Client: The target is a DUF4276 family protein from Bacteroidales.

Target sequence: MKAKIIHVLCEGQTEQGFVEEVLRPYLQAQGVAGVKSILITTNKKKNARGGMLSYAHAVTDLELLRKMKMDGEYERHVFTTMFDLYALPDDFPGYEAAKAIGEPYARVAALETAFAEAINDGRFIPYIQLHEFEALLFCGIDYLAKRYPGCEKRCEQLKKDLEKTGNPELINNSPETAPSKRIIKAIEGDKKQHYNYNKPATGKDVTKSIGMDELRARCSHFNEWIEKLIKS

Starting minibinder: MTKEEIEYVRKLFFLTLKLAKRNMPKFGVKGTPEERADYAADRFIAFYLSSMPEEEREEKRKELEEVMEELKKEYLSQ

Predicted structure:
């Protein structure tokens, strides 16, 4: 069996940190030979590392990656993404058709199917995070509170938000109530501590504390992605 | 950087330019030559560094950025 190397095209530094610090050691313990992370092209003029600039840039990044990483005698390559649903540009494959789909799991599956068809490469496994990376942090709100001492009471609202759906992947009704916005309100709203929420550091530290088994148990769409990466 | 490494870098830079020039118009994105050169430099550096130990990446990035400035000048002079 050839050594499997998985390449994750990441939307931002938060996803890249997660892949390198949490996902890589987990998948390597499952027999994957390597896990690499690559940041997608973003708008550097806005001093941002998040948000896909356009589908044209994403498809070009994937095409370059696929041409640079050809299977050899001893290794084979798998390509995947970690994109936020809310950050998808409107030229993304299947974007307009997906807008008519109200149920979130069906909508993301339709987008991933359209993406896979557009790339048309058997080594490619698309993944779009419901609804953004920070949803995963709701799997361990107490770890988030530990990272920001003094915010415990404000983090209780995050637990109430989770209770409404019972599902971290379904916490979100609009871009204004996205998981990240809720977390920022809880952390930066503390008038005594005056925290600045650090997305990349918090994301990797908290998900590392939660652990992949709990993330997979709580987030079925995320779990399906990990199963595909392992079985691929 | 060795001469072999520089040649590899050069080949991948121009491959990236070729792919950007082909793909971006298909999706309604028309980059200027400068924008395509900047994109190609950024993508090559990202992909090159992904294969390196994390502690070596920042120093190599600076080295690659110098090479990319020369390659961008070469491209834009065409």
């Amino acid at each position: 069996m050839k050594a499997k190397i998985i390449h994750v095209l990441c939307e931002g530094q938060t996803e890249q940190g997660f892949v390198e610090e949490v996902l890589r050691p987990y998948l390597q313990a499952q027999g994957v030979a390597g896990v690499k992370s690559i940041l997608i092209t973003t708008n550097k003029k806005k001093n941002a590392r998040g948000g896909m600039l356009s589908y044209a840039h994403a498809v070009t990044d994937l095409e370059l990656l696929r041409k640079m990483k050809m299977d050899g005698e001893y290794e084979r390559h798998v390509f995947t993404t970690m994109f936020d649903l809310y950050a998808l540009p409107d030229d993304f494959p299947g974007y307009e058709a997906a807008k008519a789909i109200g149920e979130p799991y069906a909508r993301v599956a339709a987008l991933e199917t359209a993406f896979a068809e557009a790339i048309n490469d058997g080594r490619f496994i698309p993944y779009i995070q419901l609804h953004e990376f920070e949803a995963l942090l709701f799997c361990g709100i107490d770890y988030l509170a530990k990272r920001y001492p003094g915010c415990e009471k404000r983090c209780e609202q995050l637990k109430k938000d989770l209770e409404k759906t019972g599902n971290p992947e379904l916490i979100n009704n609009s871009p204004e109530t996205a998981p990240s916005k809720r977390i920022i309100k809880a952390i930066e709203g503390d008038k005594k501590q005056h925290y600045n929420y650090n997305k990349p550091a918090t994301g990797k530290d908290v998900t590392k504390s939660i652990g992949m088994d709990e993330l997979r148990a709580r987030c079925s769409h995320f779990n399906e992605w990990i199963e595909k990466l392992i079985k691929s | 950087m060795t001469k072999e490494e520089i040649e590899y870098v050069r080949k991948l830079f121009f491959l990236t330019l070729k792919l950007a020039k082909r793909n971006m118009p298909k999706f309604g994105v028309k980059g200027t030559p400068e924008e395509r050169a900047d994109y190609a430099a950024d993508r090559f550096i990202a992909f090159y560094l992904s294969s390196m130990p994390e502690e070596e990446r920042e120093e190599k990035r600076k080295e690659l950025e110098e090479v990319m400035e020369e390659l961008k000048k070469e491209y834009l002079s065409q």

Consultant: All structures and binding effects here are computed, and only experiments could confirm them.

Client: What does L15F do? The binder's Leu15, in helix 1, rests against target Leu64.

Consultant: Predicted affinity increases, making this mutant the baseline. Phe15 keeps that contact and reaches target Lys67, probably because the broader ring can also cover the lysine's hydrocarbon stem.

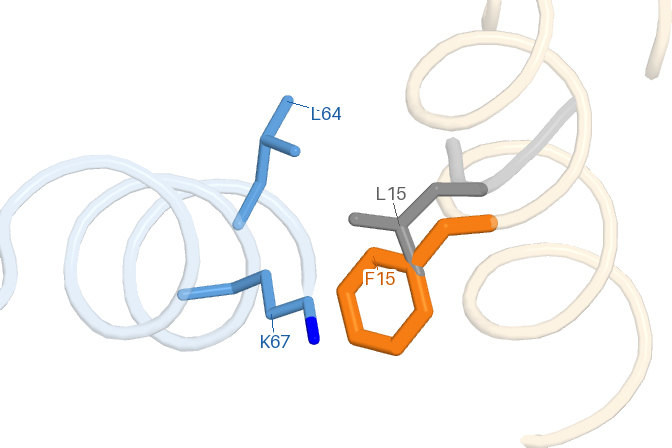
L15F is shown by target Leu64 and Lys67, with the old side chain gray, the new one orange and target residues blue. Here and below, any dashes link polar atoms that lie close in one sampled model; the text counts only contacts that most of the models share.

Client: And M24V, where the helix 1 methionine touches target His57?

Consultant: Predicted affinity decreases, so Met24 stays. Valine touches target Ala56 and His57, but neighboring binder residues lose target Val59 and Tyr55. A stiff, branched side chain may fit less well than flexible methionine.

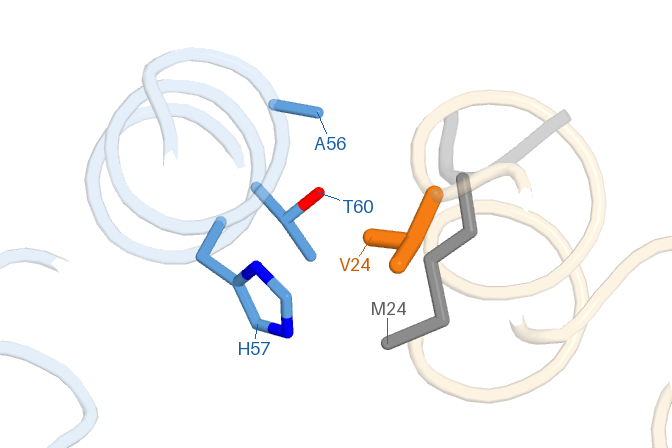
M24V is shown near target Ala56, His57 and Thr60.

Client: How about T16M+L19Q in helix 1? Both original residues touch target Leu64, and the leucine also meets target Glu63.

Consultant: Predicted affinity decreases sharply, and the baseline stands. No reliable bound arrangement emerges. Making a nonpolar contact polar could be costly, but neither substitution can be blamed individually.

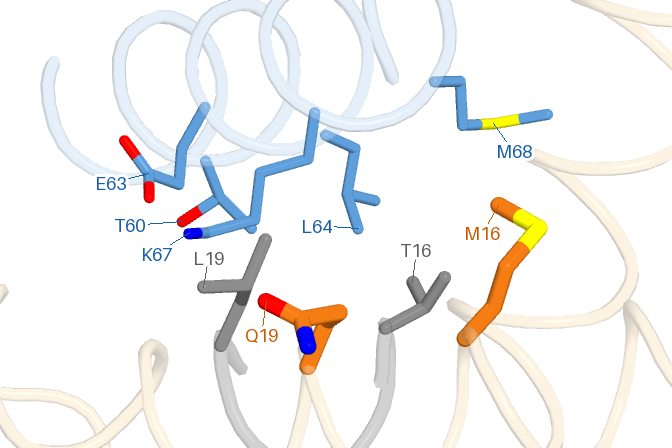
T16M+L19Q appears with target residues including Glu63 and Leu64.

Client: What about R43K in helix 2? Arg43 forms a salt bridge with target Asp61 and hydrogen-bonds to the target's Thr41 and Leu39 backbone.

Consultant: There is a decrease in predicted affinity, so arginine remains. Lysine retains the bonds to target Asp61 and Thr41 but misses the backbone, while binder Asn23 loses its hydrogen bond to target Glu63. Either loss might contribute.

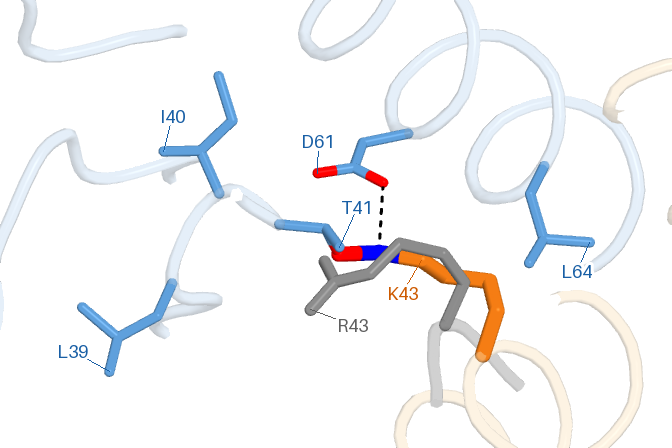
R43K is drawn with target Leu39, Thr41 and Asp61.

Client: And F47A+S51D, also in helix 2? Phe47 lies against target Ile38, Asp61, Leu64, Leu65 and Met68, while Ser51 only grazes target Lys69.

Consultant: Predicted affinity increases greatly, and both enter the baseline. Ala47 keeps only target Leu64 and Met68, and Asp51 forms a salt bridge with target Lys69. The charge pair may help, as may relief of crowding, but their shares cannot be separated.

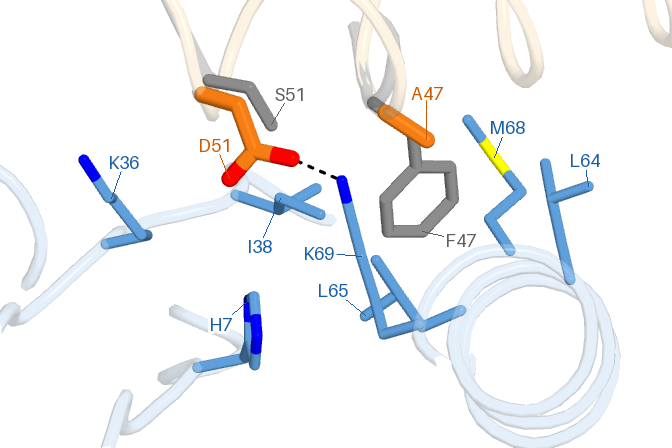
F47A+S51D is shown with target Ile38, Leu64, Met68 and Lys69.

Client: What happens with L19R+D51N? Binder Leu19 now touches target Thr60, Glu63 and Leu64, and binder Asp51 holds that salt bridge.

Consultant: A large decrease in predicted affinity rules the pair out, and the binder cannot be placed with confidence. Putting charge into a packed site and neutralizing the aspartate are both plausible causes.

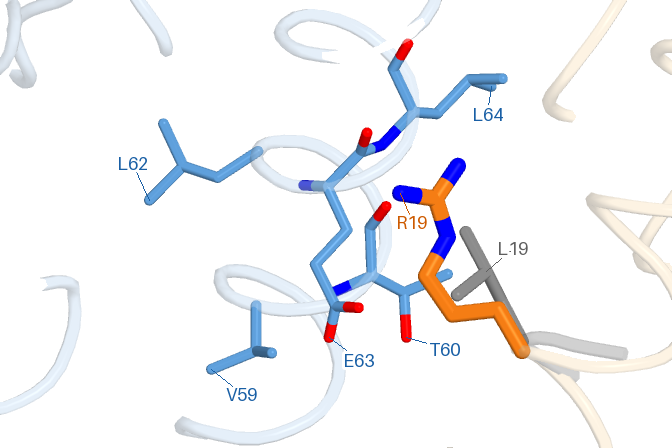
L19R is overlaid on the earlier design's pose, near target Thr60, Glu63 and Leu64.

Client: And L12F? This helix 1 leucine contacts target Met68.

Consultant: Predicted affinity increases, and Phe12 joins the baseline. It spans target Lys67 and Met68, and binder Tyr8 now meets that methionine too. The ring seems to extend nonpolar coverage of the target helix.

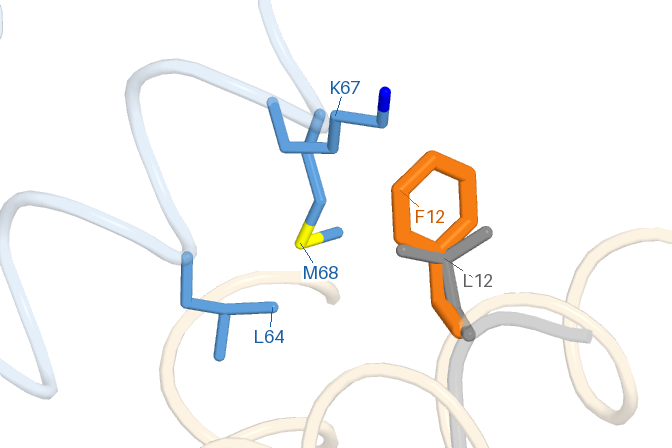
L12F appears beside target Leu64, Lys67 and Met68.

Client: What if F12Y adds a hydroxyl to that ring on target Lys67 and Met68?

Consultant: That decreases predicted affinity, so Phe12 stays. Tyrosine touches the same residues, leaving no obvious explanation, though its hydroxyl may be costly to remove from water.

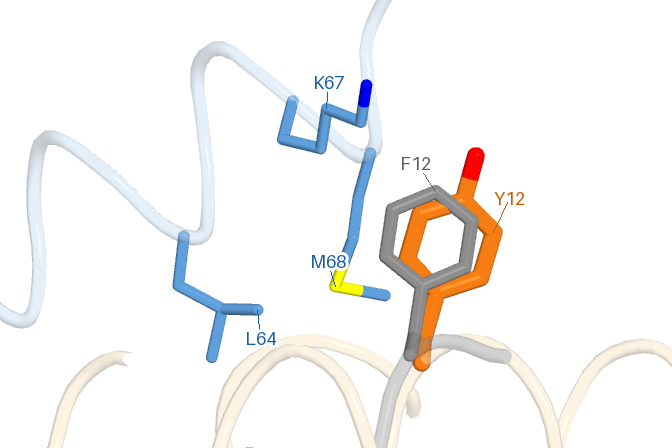
F12Y appears beside target Leu64, Lys67 and Met68.

Client: How does F44V fare? Phe44, in helix 2, leans on target Met68.

Consultant: With an increase in predicted affinity, it becomes the baseline. Val44 only skims target Leu64 and Met68, but binder Phe12 gains target Leu64, and binder Asn23 gains target Val59 and a hydrogen bond to Glu63. Other contacts disappear, so the benefit may come from the binder settling differently.

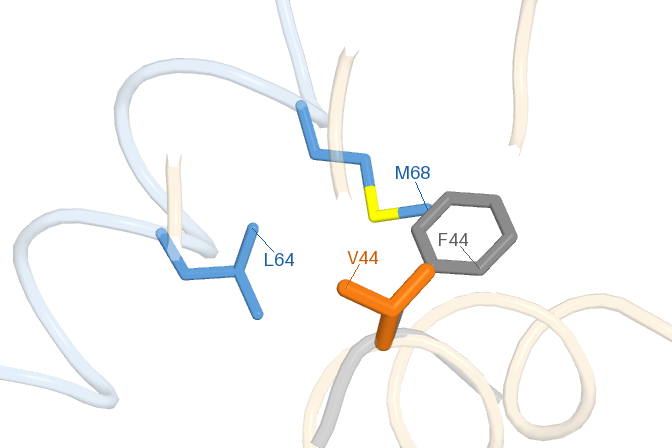
F44V is drawn with target Leu64 and Met68.

Client: And Y39V? The helix 2 tyrosine lies against target His57 and Thr60.

Consultant: Predicted affinity decreases, and Tyr39 is retained. Valine just brushes target Thr41 and is probably too short to cover the same surface.

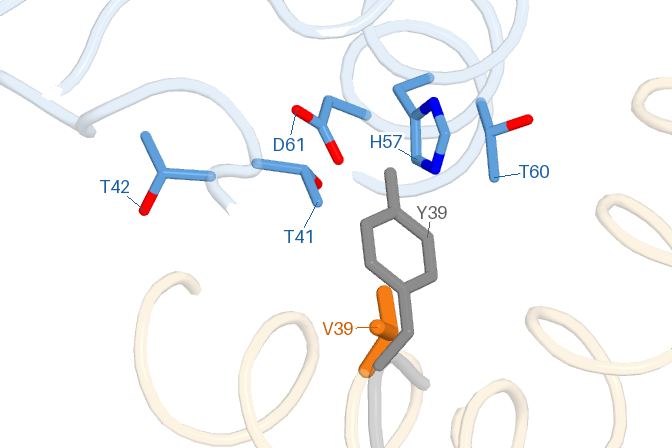
Y39V is shown near target Thr41, His57 and Thr60.

Client: What about R22H, at the helix 1 arginine that pairs with target Glu63?

Consultant: Predicted affinity is essentially unchanged, and the baseline keeps Arg22. Histidine makes no lasting target contact, suggesting that this salt bridge contributes little.

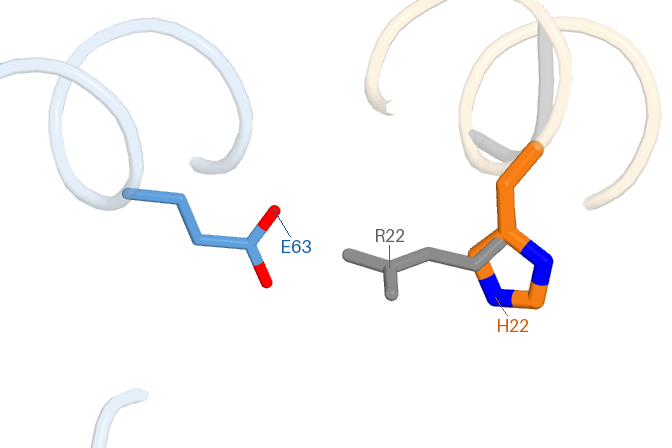
R22H is shown with target Glu63.

Client: How does R43K behave on the current baseline? Arg43 still engages the target's Leu39 backbone, Thr41 and Asp61.

Consultant: Again predicted affinity decreases, and arginine stays. This time lysine keeps both the backbone hydrogen bond and the salt bridge, so losing that hydrogen bond cannot explain both results. The contacts offer no clear shared cause.

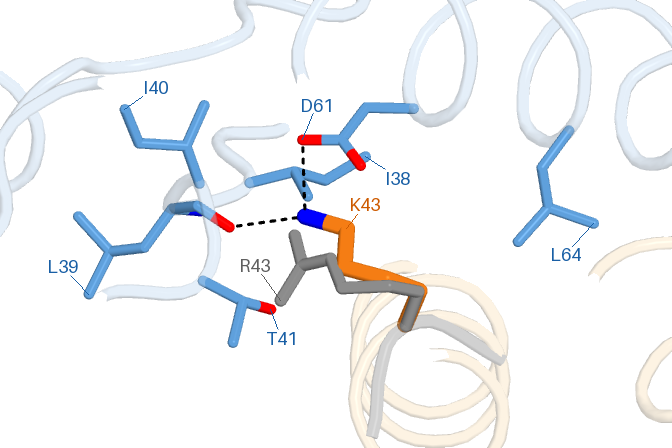
R43K appears with target Leu39, Thr41 and Asp61.

Client: And N23T? Asn23, in helix 1, touches target Val59 and hydrogen-bonds to target Thr60 and Glu63.

Consultant: The mutant is set aside, as predicted affinity decreases. Threonine touches only target Ala56, and binder Arg22 loses its salt bridge. Asparagine's amide likely supplies reach and bonding geometry that the hydroxyl lacks.

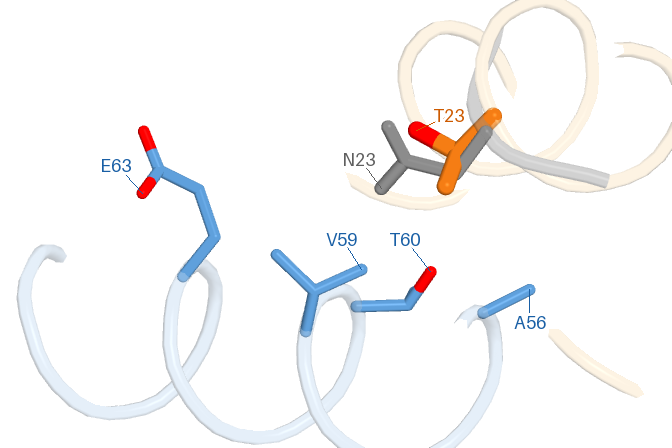
N23T is drawn with target Ala56, Val59, Thr60 and Glu63.

Client: What does E54R do? Glu54, in helix 3, sits near the similarly charged target Glu20.

Consultant: Predicted affinity decreases, leaving Glu54 in place. Arginine does form a salt bridge with target Glu20, but binder Asn23, Phe27 and Tyr48 lose contacts. Shifts elsewhere may outweigh the charge pairing.

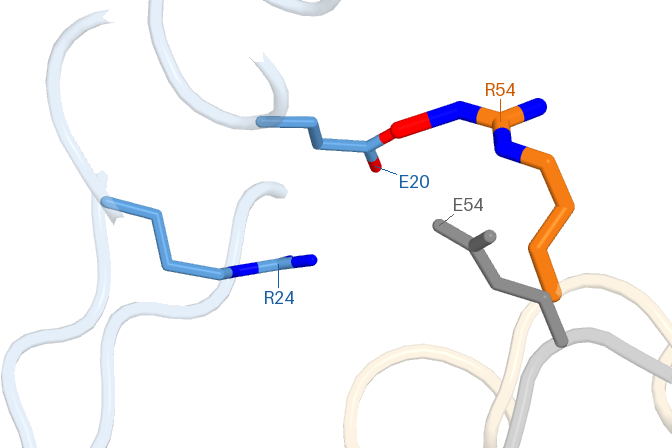
E54R is shown near target Glu20 and Arg24.

Client: And R43S, shortening the side chain that reaches target Leu39, Thr41 and Asp61?

Consultant: Predicted affinity holds about level, so the baseline stands. Serine touches target Thr41 and hydrogen-bonds to target Asp61, while binder Tyr39 gains hydrogen bonds to the target backbone at His57 and Asp61. These may compensate, and positive charge appears dispensable here.

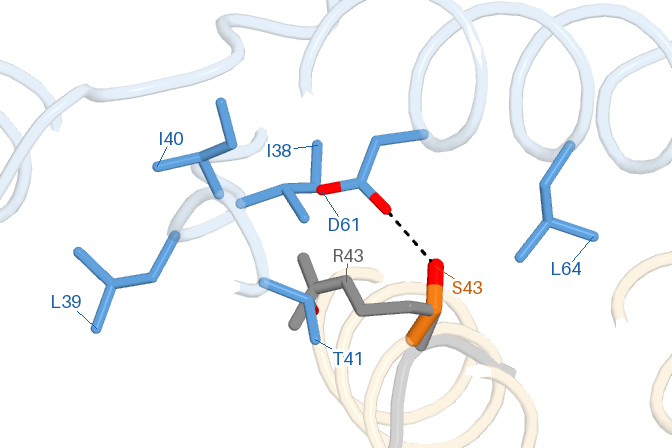
R43S appears with target Leu39, Thr41 and Asp61.

Client: What about Y39R+R43E? It replaces the ring on target His57 and Thr60 and the arginine paired with target Asp61.

Consultant: Predicted affinity decreases steeply, and neither is kept. There is no trustworthy model of this complex. Glutamate may repel target Asp61, and losing the ring may add to the cost.

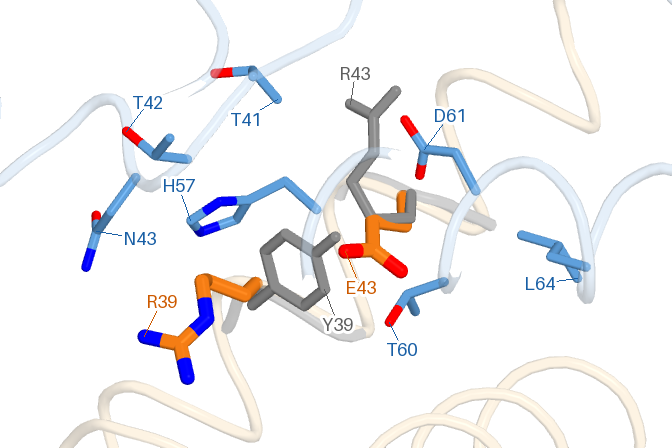
Y39R+R43E is overlaid on the earlier design's pose, near target His57, Thr60 and Asp61.

Client: And A47Q? Binder Ala47 touches target Met68, and its backbone hydrogen-bonds to target Lys69.

Consultant: Predicted affinity stays about the same, so Ala47 remains. Glutamine adds contacts with target Ile38, Leu64 and Leu65, plus hydrogen bonds to the target backbone at Asp61 and Leu65. The cost of burying a flexible polar group may cancel those gains.

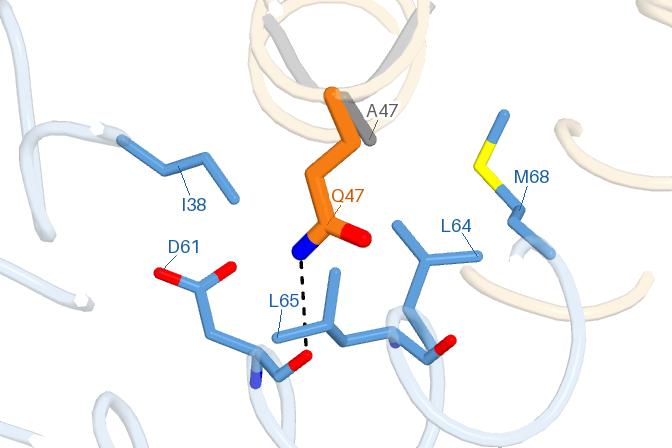
A47Q is drawn with target Ile38, Asp61, Leu64, Leu65 and Met68.

Client: How about F12Y+R43H? Binder Phe12 covers target Leu64, Lys67 and Met68, and binder Arg43 meets target Leu39, Thr41 and Asp61.

Consultant: The decrease in predicted affinity is large, and the baseline holds. Tyr12 loses target Lys67. His43 hydrogen-bonds to target Thr41 and Asp61 but lacks the salt bridge and backbone bond. F12Y is unfavorable alone on an earlier baseline, so both substitutions may contribute.

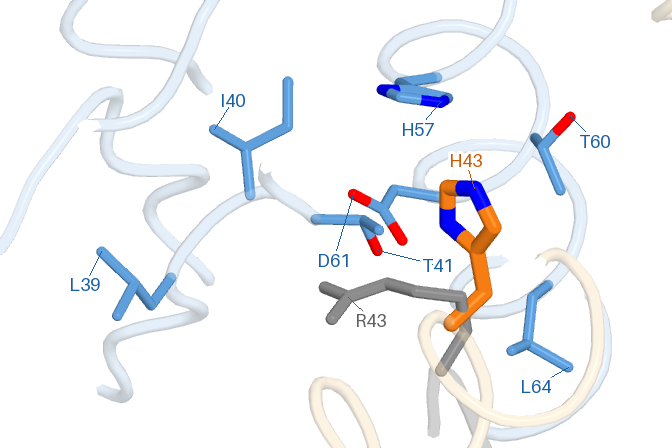
R43H is shown with target Leu39, Thr41, His57 and Asp61.

Client: Which design ranks highest overall?

Consultant: The one carrying L12F+L15F+F44V+F47A+S51D, whose predicted affinity is far above the start's and whose interface is confidently modelled.

Its sequence: MTKEEIEYVRKFFFFTLKLAKRNMPKFGVKGTPEERADYAADRVIAAYLSDMPEEEREEKRKELEEVMEELKKEYLSQ

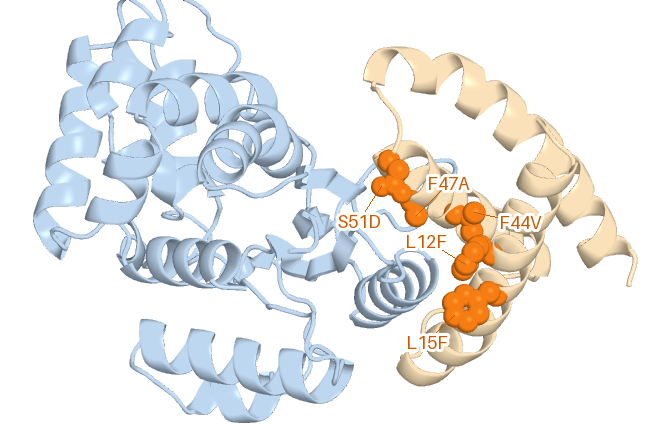
The whole complex shows the target in pale blue and the binder in pale orange, with side chains that differ from the start as orange spheres.

Client: So what does this target want from a binder?

Consultant: The predictions favor nonpolar coverage of target Leu64, Lys67 and Met68, with phenylalanine at binder positions 12 and 15 but the smaller valine at 44. They also favor the binder's Asn23 amide for bonding to target Thr60 and Glu63, and its flexible Met24 and aromatic Tyr39 against target His57. Binder Asp51, facing target Lys69, is favored together with Ala47, where glutamine does about as well. Opposite target Asp61, binder position 43 accepts arginine or serine, while the salt bridge from binder Arg22 seems optional.

In the binder, they disfavor Tyr12, Thr23, Val24, Val39, Lys43 and Arg54. Polar replacements for Leu19, along with Arg39, Glu43 and His43, also look risky, though that evidence comes only from paired substitutions. Extra contacts or a new salt bridge do not by themselves guarantee higher predicted affinity.